# Tuning a nanobody against a DUF4258 protein

The target is a small protein containing a DUF4258 domain, a domain of unknown function.

Target sequence: MIYFQVKTPLGFFVSTTRAYWNRIITLKHPSMRGSEDNVQKTLSYPDEIRRSRQDKNVLLFYKRYGSIFICVVIRWHNNRGFIITTYKTTKIKEGESIWQK

The site combines strands and loops, with greasy residues such as Leu10, Trp76 and Ile98 alongside polar ones such as Arg51, Asn57 and Asn79. The binder is a nanobody that reaches it with three loops, CDR1, CDR2 and CDR3.

Starting nanobody: QVQLVESGGGVVQPGRSLRLSCAASGSDFSIIIGGWYRQAPGKQRELVASIRSFGGITNYADSVKGRFTISRDNSKNTMYLQMNSLKPEDTAVYYCYAKALYQSSSGEVVVDDYWGQGTQVTVSS

In silico complex, binder last:
Amino acid sequence: MIYFQVKTPLGFFVSTTRAYWNRIITLKHPSMRGSEDNVQKTLSYPDEIRRSRQDKNVLLFYKRYGSIFICVVIRWHNNRGFIITTYKTTKIKEGESIWQK
Amino acid sequence: QVQLVESGGGVVQPGRSLRLSCAASGSDFSIIIGGWYRQAPGKQRELVASIRSFGGITNYADSVKGRFTISRDNSKNTMYLQMNSLKPEDTAVYYCYAKALYQSSSGEVVVDDYWGQGTQVTVSS
């Protein structure tokens, strides 16, 4: 069951399920608990989108929030995206830039 | 892969209008940026207009501002250039351009630039 879905600036949709979101906030990145609105804004209005150098089918969406960024990591397949993980970071180190605000 | 096919070029008198179309085809792709470039004989190819896929943000060369309008129909993967008040200096080969995201046969995400073959626009009395 889809928890939320958003349209990105590249025109494709990105989604997650409640089960998968709960996995992110309980097992991977508890600091993202309650950040659904900011994750959706990062996907809809990113500052930068990068193609992962490590994973051939992955895109990274970055948006600045004060002194930190939110990164939303998606798997891209058949012109649709699925959230793999999301986290807060002070540095952008991964990927090749393909789109900037 | 993405293929771009232009149409709508021709010979017109000064002050007239033309509408160029660019149809993009391929499987499971997204256009990041679409655009039109032109090249007159003996000159370098120059940007005429560009449009981003989301938000509709456009950019125009100073020489065409107010006369040309770029637009997209995302449902048809088609981009247009409406050229009004044409001048002899607009005479050139017009090239459709796209930067696109697509998935290779091996499943890899690829970002690449694509060009049409060009369509001639001649503005002459």

Numbering runs sequentially along each chain, without an antibody scheme. All structures and binding outcomes here are computer predictions, not measurements. Each mutant alters the best nanobody design so far and is compared with it; only improvements carry forward.

## Tyrosine 102 to glutamine, glutamine 103 to arginine

In CDR3, Tyr102 grazes the target's Trp76, while Gln103 hydrogen-bonds to His77 and the backbones of Trp76 and Asn78. What does changing both do?

Result: Computed binding goes up, and both mutations stay. Gln102 remains peripheral. Arg103 keeps the Trp76 backbone bond, lies against that residue and bonds to the target's Asn57, so its longer reach may help. Elsewhere, the binder's Asp28 gains hydrogen bonds while Arg52 and Ser53 each lose one.

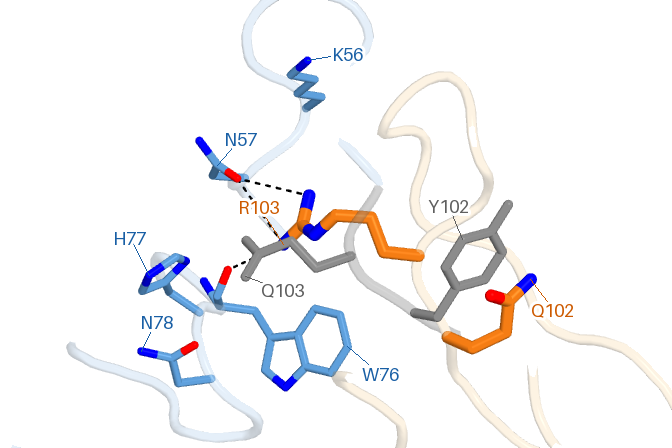
Arg103 and Gln102 near Asn57 and Trp76, with old side chains gray, new ones orange and target residues blue. In every panel, a dashed line is a polar contact in that particular model; only those that persist from model to model count as bonds in the text.

## Serine 53 to tryptophan, arginine 103 to lysine

Ser53 in CDR2 hydrogen-bonds to the target's Lys7, and Arg103 links Asn57 and Trp76. Can a large ring and another cation stand in?

Result: Computed binding drops sharply, with no reliable bound structure. Tryptophan may crowd Lys7, and lysine offers fewer hydrogen-bonding options than arginine.

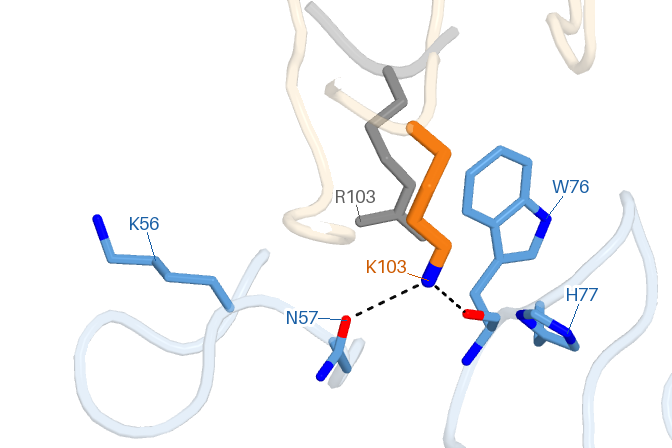
Arginine 103 to lysine, beside the target's Asn57 and Trp76.

## Isoleucine 31 to leucine, leucine 101 to asparagine

Ile31 in CDR1 brushes the target's Leu10 and Gly11; Leu101 in CDR3 nestles against Leu10, Phe12 and Trp76. How does this pair fare?

Result: The mutant is predicted to bind far more weakly, its placement uncertain. A polar amide on that greasy patch is the likelier culprit.

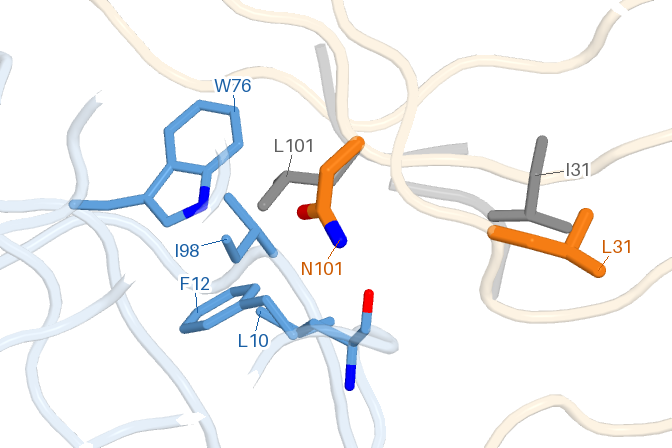
Asn101 and Leu31 overlaid on the earlier pose, near the target's Leu10, Phe12 and Trp76.

## Aspartate 28 to asparagine, glutamate 108 to aspartate

Asp28 in CDR1 touches the target's Trp76 and bonds to the backbones of Asn78 and Asn79. Glu108 in CDR3 forms a salt bridge with Arg51. Do close chemical relatives matter?

Result: Computed binding falls steeply. Without a trustworthy pose, the cause stays unclear.

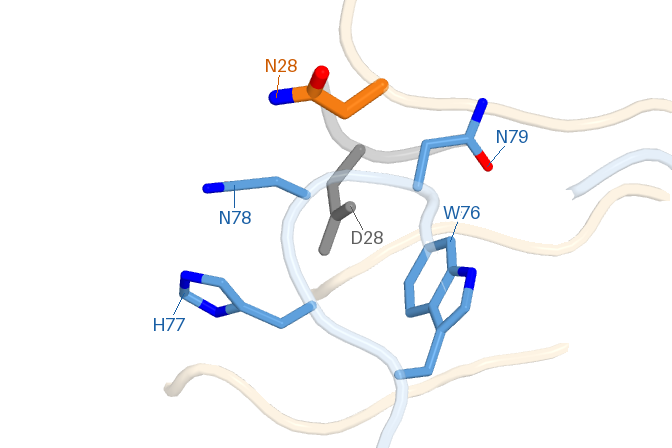
Aspartate 28 to asparagine, by the target's Trp76, Asn78 and Asn79.

## Serine 53 to phenylalanine, arginine 103 to alanine

Ser53 bonds to the target's Lys7, and Arg103 to Asn57 and Trp76. What if both become nonpolar?

Result: Much weaker binding is predicted, with no settled pose. Neither new side chain can hydrogen-bond, a plausible cost.

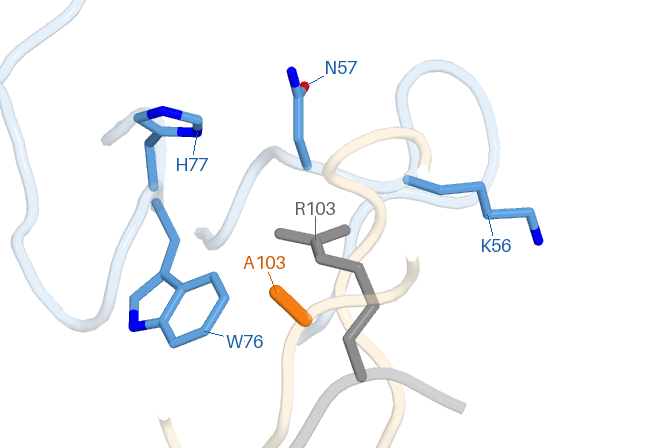
Arginine 103 to alanine, near the target's Asn57 and Trp76.

## Leucine 101 to phenylalanine, glycine 107 to glutamine

Leu101 meets the target's Leu10, Phe12 and Trp76, while Gly107 skims Lys56. What does extra bulk bring?

Result: Computed binding goes down. Phe101 also reaches the target's Leu59 and Ile98, and Gln107 stays marginal, so contacts don't explain the loss. Losing glycine's flexibility might contribute.

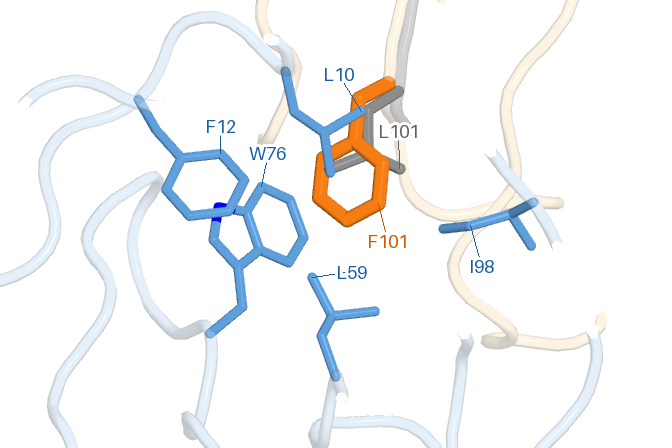
Leucine 101 to phenylalanine, among the target's Leu10, Phe12, Leu59, Trp76 and Ile98.

## Aspartate 28 to isoleucine, leucine 101 to tyrosine

Asp28 bonds to the target's Asn78 and Asn79, and Leu101 occupies the greasy patch. How do these larger replacements fare?

Result: The mutant is predicted to bind much more weakly and has no dependable pose. Tyrosine's bulk and hydroxyl may suit the patch poorly, though Ile28 could contribute.

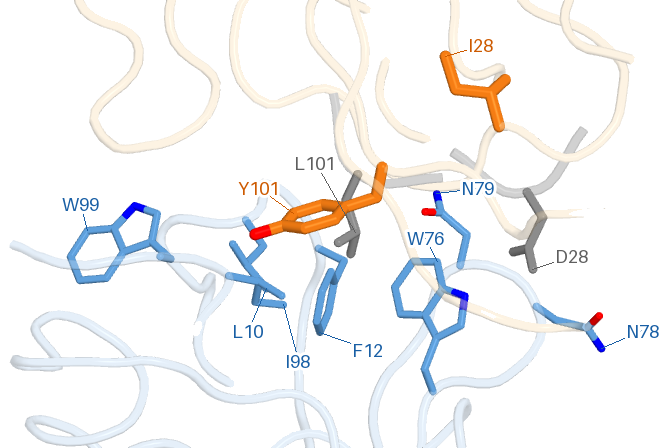
Tyr101 and Ile28, with the target's Leu10, Phe12, Trp76, Asn78 and Asn79.

## Phenylalanine 29 to threonine, leucine 101 to glutamine

Phe29 bonds through its backbone to the target's Asn79; Leu101 contacts Leu10, Phe12 and Trp76. Is there room for polarity?

Result: Computed binding plunges, leaving the pose in doubt. Threonine can offer the same backbone bond, so suspicion falls more on Gln101.

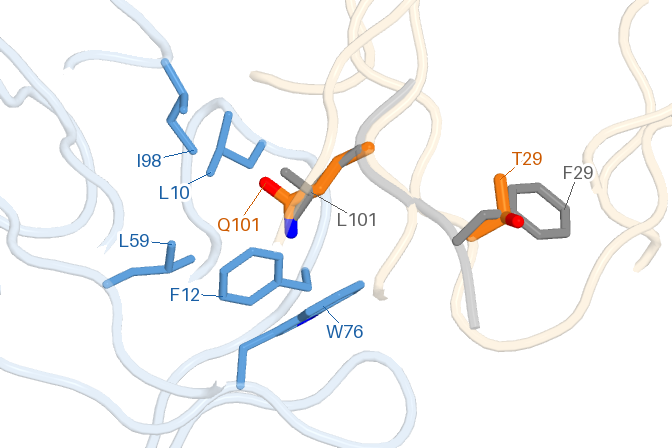
Gln101 and Thr29 overlaid on the earlier pose, near the target's Leu10, Phe12 and Trp76.

## Valine 111 to threonine

Val111 in CDR3 rests against the target's Ile98. Does swapping one methyl for a hydroxyl matter?

Result: Computed binding goes down drastically, and no convincing pose emerges. The shapes are nearly identical, suggesting that this position needs a nonpolar side chain.

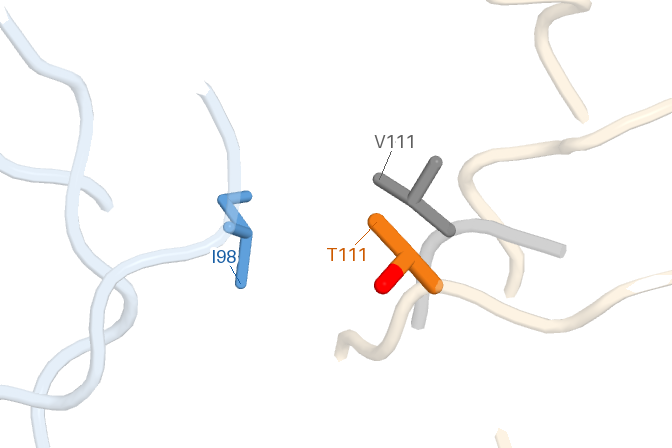
Valine 111 to threonine, beside the target's Ile98.

## Phenylalanine 54 to histidine, glutamine 102 to tyrosine

Phe54 in CDR2 covers the target's Lys7, Thr8, Pro9, Ser44 and Tyr45; Gln102 grazes Trp76. What follows from a smaller ring and a restored tyrosine?

Result: The mutant is predicted to bind more weakly. His54 gains a bond to the target's Ser44 backbone but loses Lys7, while Tyr102 stays peripheral. Broad coverage may outweigh one hydrogen bond.

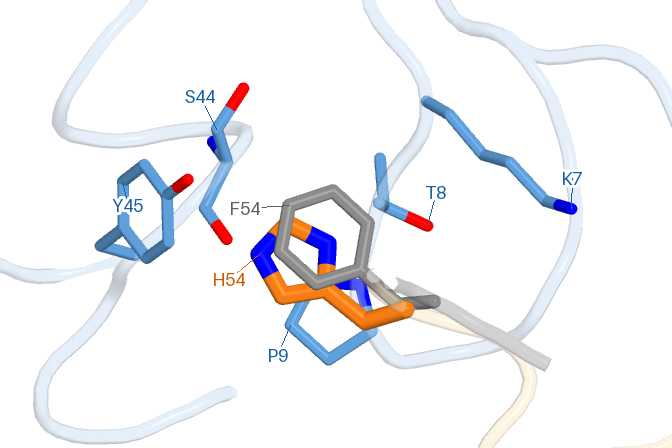
Phenylalanine 54 to histidine, by the target's Lys7, Pro9, Ser44 and Tyr45.

## Glycine 107 to leucine, glutamate 108 to serine

Gly107 skims the target's Lys56, and Glu108 pairs with Arg51. How does a neutral version perform?

Result: Computed binding goes down. Ser108 loses the salt bridge and Leu107 adds little contact, which may leave this stretch poorly anchored.

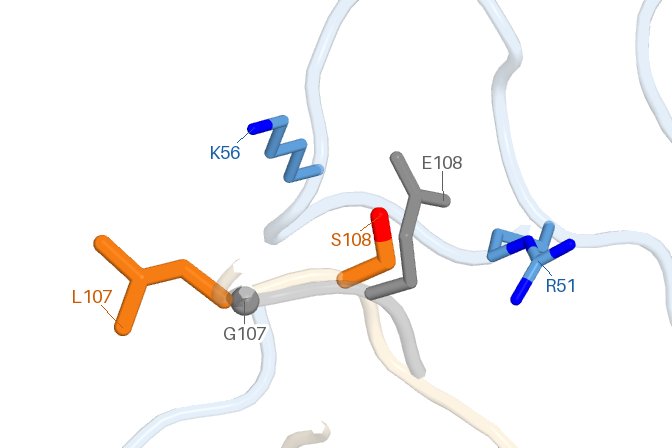
Ser108 and Leu107, near the target's Arg51 and Lys56.

## Arginine 103 to tryptophan, glycine 107 to serine

Arg103 links the target's Asn57 and Trp76, while Gly107 lies near Lys56. What do a ring and a hydroxyl offer?

Result: Far weaker binding is predicted, without a reliable pose. Tryptophan probably cannot reproduce arginine's bonds, although Ser107 may share the blame.

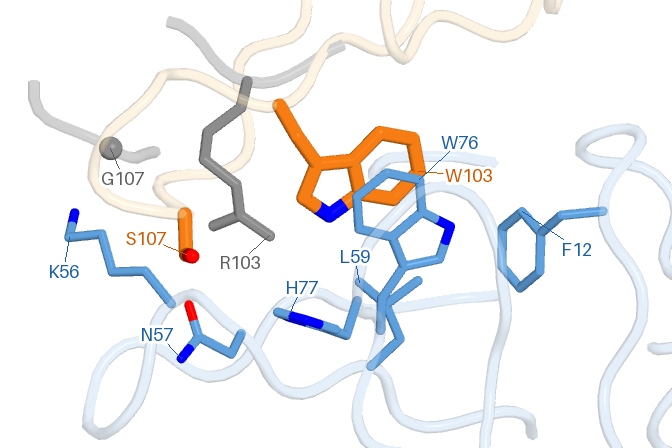
Trp103 and Ser107, around the target's Lys56, Asn57 and Trp76.

## Valine 109 to isoleucine

Val109 in CDR3 touches the target's Trp76 and bonds through its backbone to Arg51. What is one more carbon worth?

Result: The mutant is predicted to bind much more tightly and becomes the best design so far. Ile109 keeps both contacts and adds the target's Asn57 and Leu59, apparently filling spare space. The binder's Ser106 also gains a backbone bond to the target's Lys56.

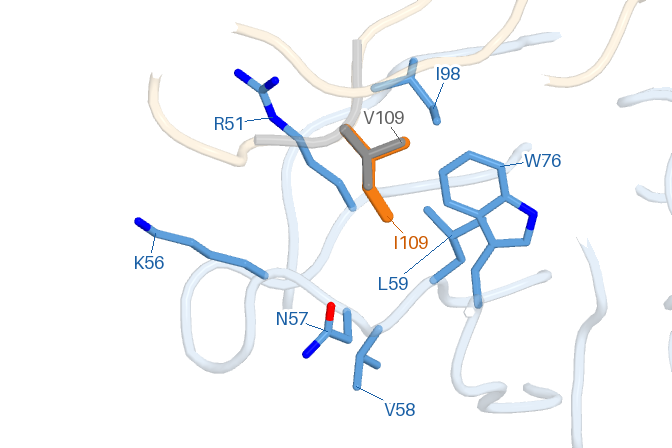
Valine 109 to isoleucine, among the target's Arg51, Asn57, Leu59 and Trp76.

## Aspartate 28 to glycine

Asp28 touches the target's Trp76 and bonds to Asn78 and Asn79. What happens without its side chain?

Result: Computed binding holds about level, so Asp28 stays. Gly28 loses the bonds and only brushes Trp76. Those bonds seem dispensable here, perhaps because water competes for them.

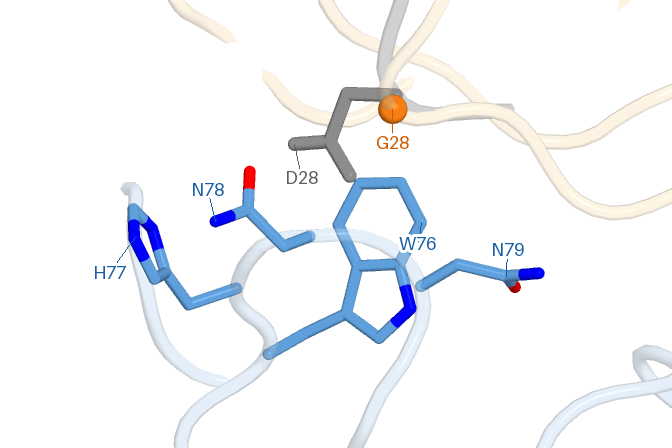
Aspartate 28 to glycine, near the target's Trp76, Asn78 and Asn79.

## Glutamate 108 to arginine, valine 111 to isoleucine

Glu108 pairs with the target's Arg51, and Val111 meets Ile98. How does a charge reversal combine with an extra carbon?

Result: Computed binding goes up, and both mutations carry forward. Arg108 forms a salt bridge with the target's Glu96 despite the like-charged Arg51 nearby, and Ile111 keeps the Ile98 contact. The new bridge, snugger packing or both could be responsible.

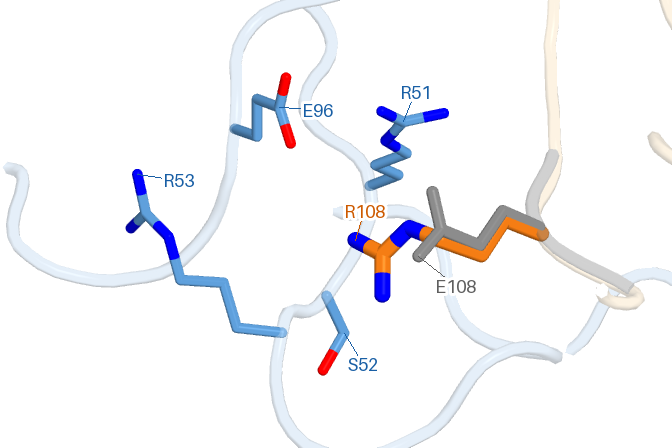
Glutamate 108 to arginine, with the target's Arg51 and Glu96.

## Phenylalanine 29 to histidine

Phe29 bonds through its backbone to the target's Asn79. Does the ring's identity count?

Result: Predicted binding is essentially unchanged, and Phe29 stays. His29 makes the same bond, which needs no particular side chain.

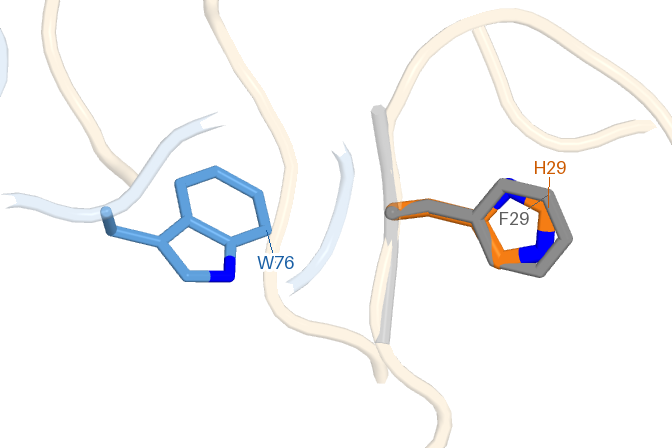
Phenylalanine 29 to histidine, with the target's Trp76.

## Isoleucine 32 to threonine, phenylalanine 54 to isoleucine

Ile32 in CDR1 contacts the target's Leu10, and Phe54 spans Lys7 to Pro9, Ser44 and Tyr45. Are smaller side chains enough?

Result: The mutant is predicted to bind more weakly. Thr32 still touches Leu10, but Ile54 misses Lys7, and the binder's Ser53 loses a bond to that lysine. Thinner nonpolar coverage may be the reason.

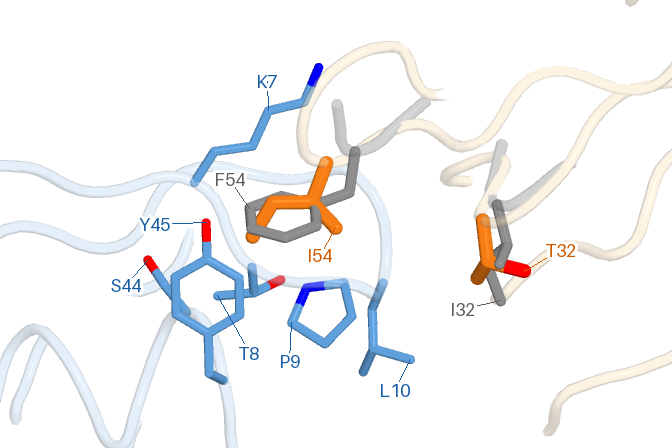
Ile54 and Thr32, beside the target's Lys7, Pro9, Leu10 and Tyr45.

## Isoleucine 109 to asparagine

Ile109 fits against the target's Asn57, Leu59 and Trp76, its backbone bonded to Arg51. Can a similarly sized amide serve?

Result: Computed binding goes down sharply. Asn109 gains a bond to the target's Lys56 backbone but loses Asn57, and the binder's Asp28, Ser30 and Ser53 each lose a hydrogen bond. Burying an amide against Leu59 and Trp76 probably costs more than it earns.

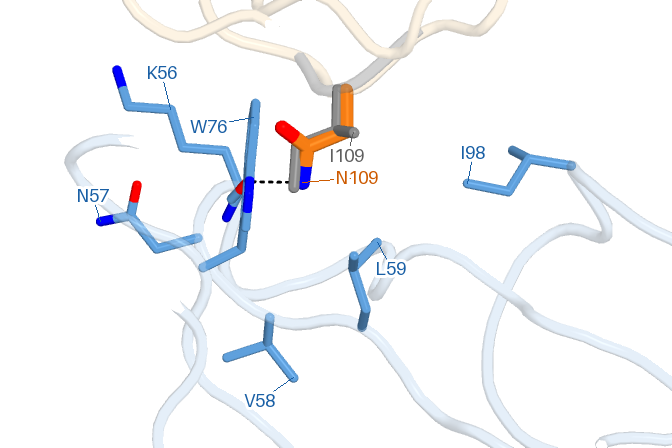
Isoleucine 109 to asparagine, near the target's Lys56, Leu59 and Trp76.

## Phenylalanine 54 to histidine, leucine 101 to proline

Phe54 covers the target's surface around Pro9, and Leu101 contacts Leu10, Phe12 and Trp76. What do these two rings do?

Result: Computed binding falls a long way, and the pose is unresolved. Proline may distort CDR3 and leave the patch underfilled, compounding any cost of His54.

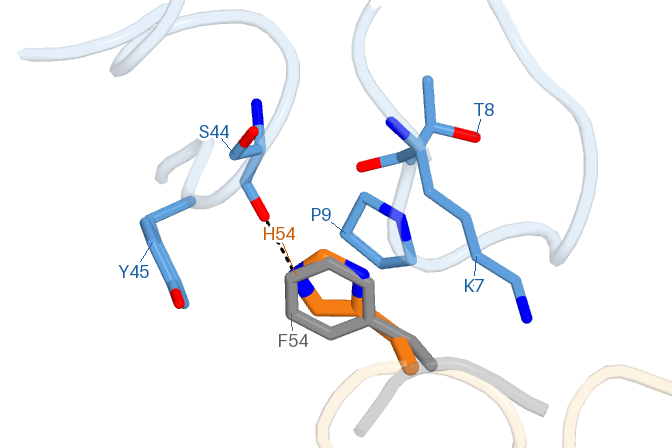
Phenylalanine 54 to histidine, with the target's Lys7, Pro9 and Tyr45.

## What this target wants

The best design overall carries Gln102, Arg103, Arg108, Ile109 and Ile111, all in CDR3. It is predicted to bind much more tightly than the start, with a confidently modelled interface.

Final nanobody: QVQLVESGGGVVQPGRSLRLSCAASGSDFSIIIGGWYRQAPGKQRELVASIRSFGGITNYADSVKGRFTISRDNSKNTMYLQMNSLKPEDTAVYYCYAKALQRSSSGRIVIDDYWGQGTQVTVSS

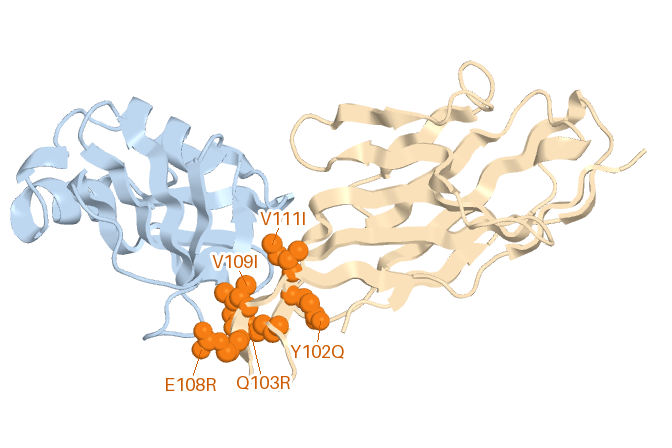
The final complex, target pale blue and binder pale orange, with changed side chains as orange spheres.

The predictions favor aliphatic side chains in CDR3: isoleucine at 109 against the target's Leu59 and Trp76, isoleucine or valine at 111 against Ile98, and leucine at 101 against Leu10, Phe12 and Trp76. Single mutations support this at 109 and 111; the evidence at 101 comes from pairs.

Paired mutations also point to Phe54 over the target's Pro9 and Tyr45, a small Ser53 beside Lys7, Arg103 linking Asn57 and Trp76, and Arg108 reaching Glu96. In CDR1, Ser30 bonds to the target's backbone from Leu10 to Phe12 but is untested, while position 28 tolerates glycine and 29 histidine.

Above all, the predictions favor keeping polar groups away from 101, 109 and 111. Aromatic rings at 53, 101 or 103 and replacements for Gly107 appear only in mutants with weaker computed binding, so they too look best avoided.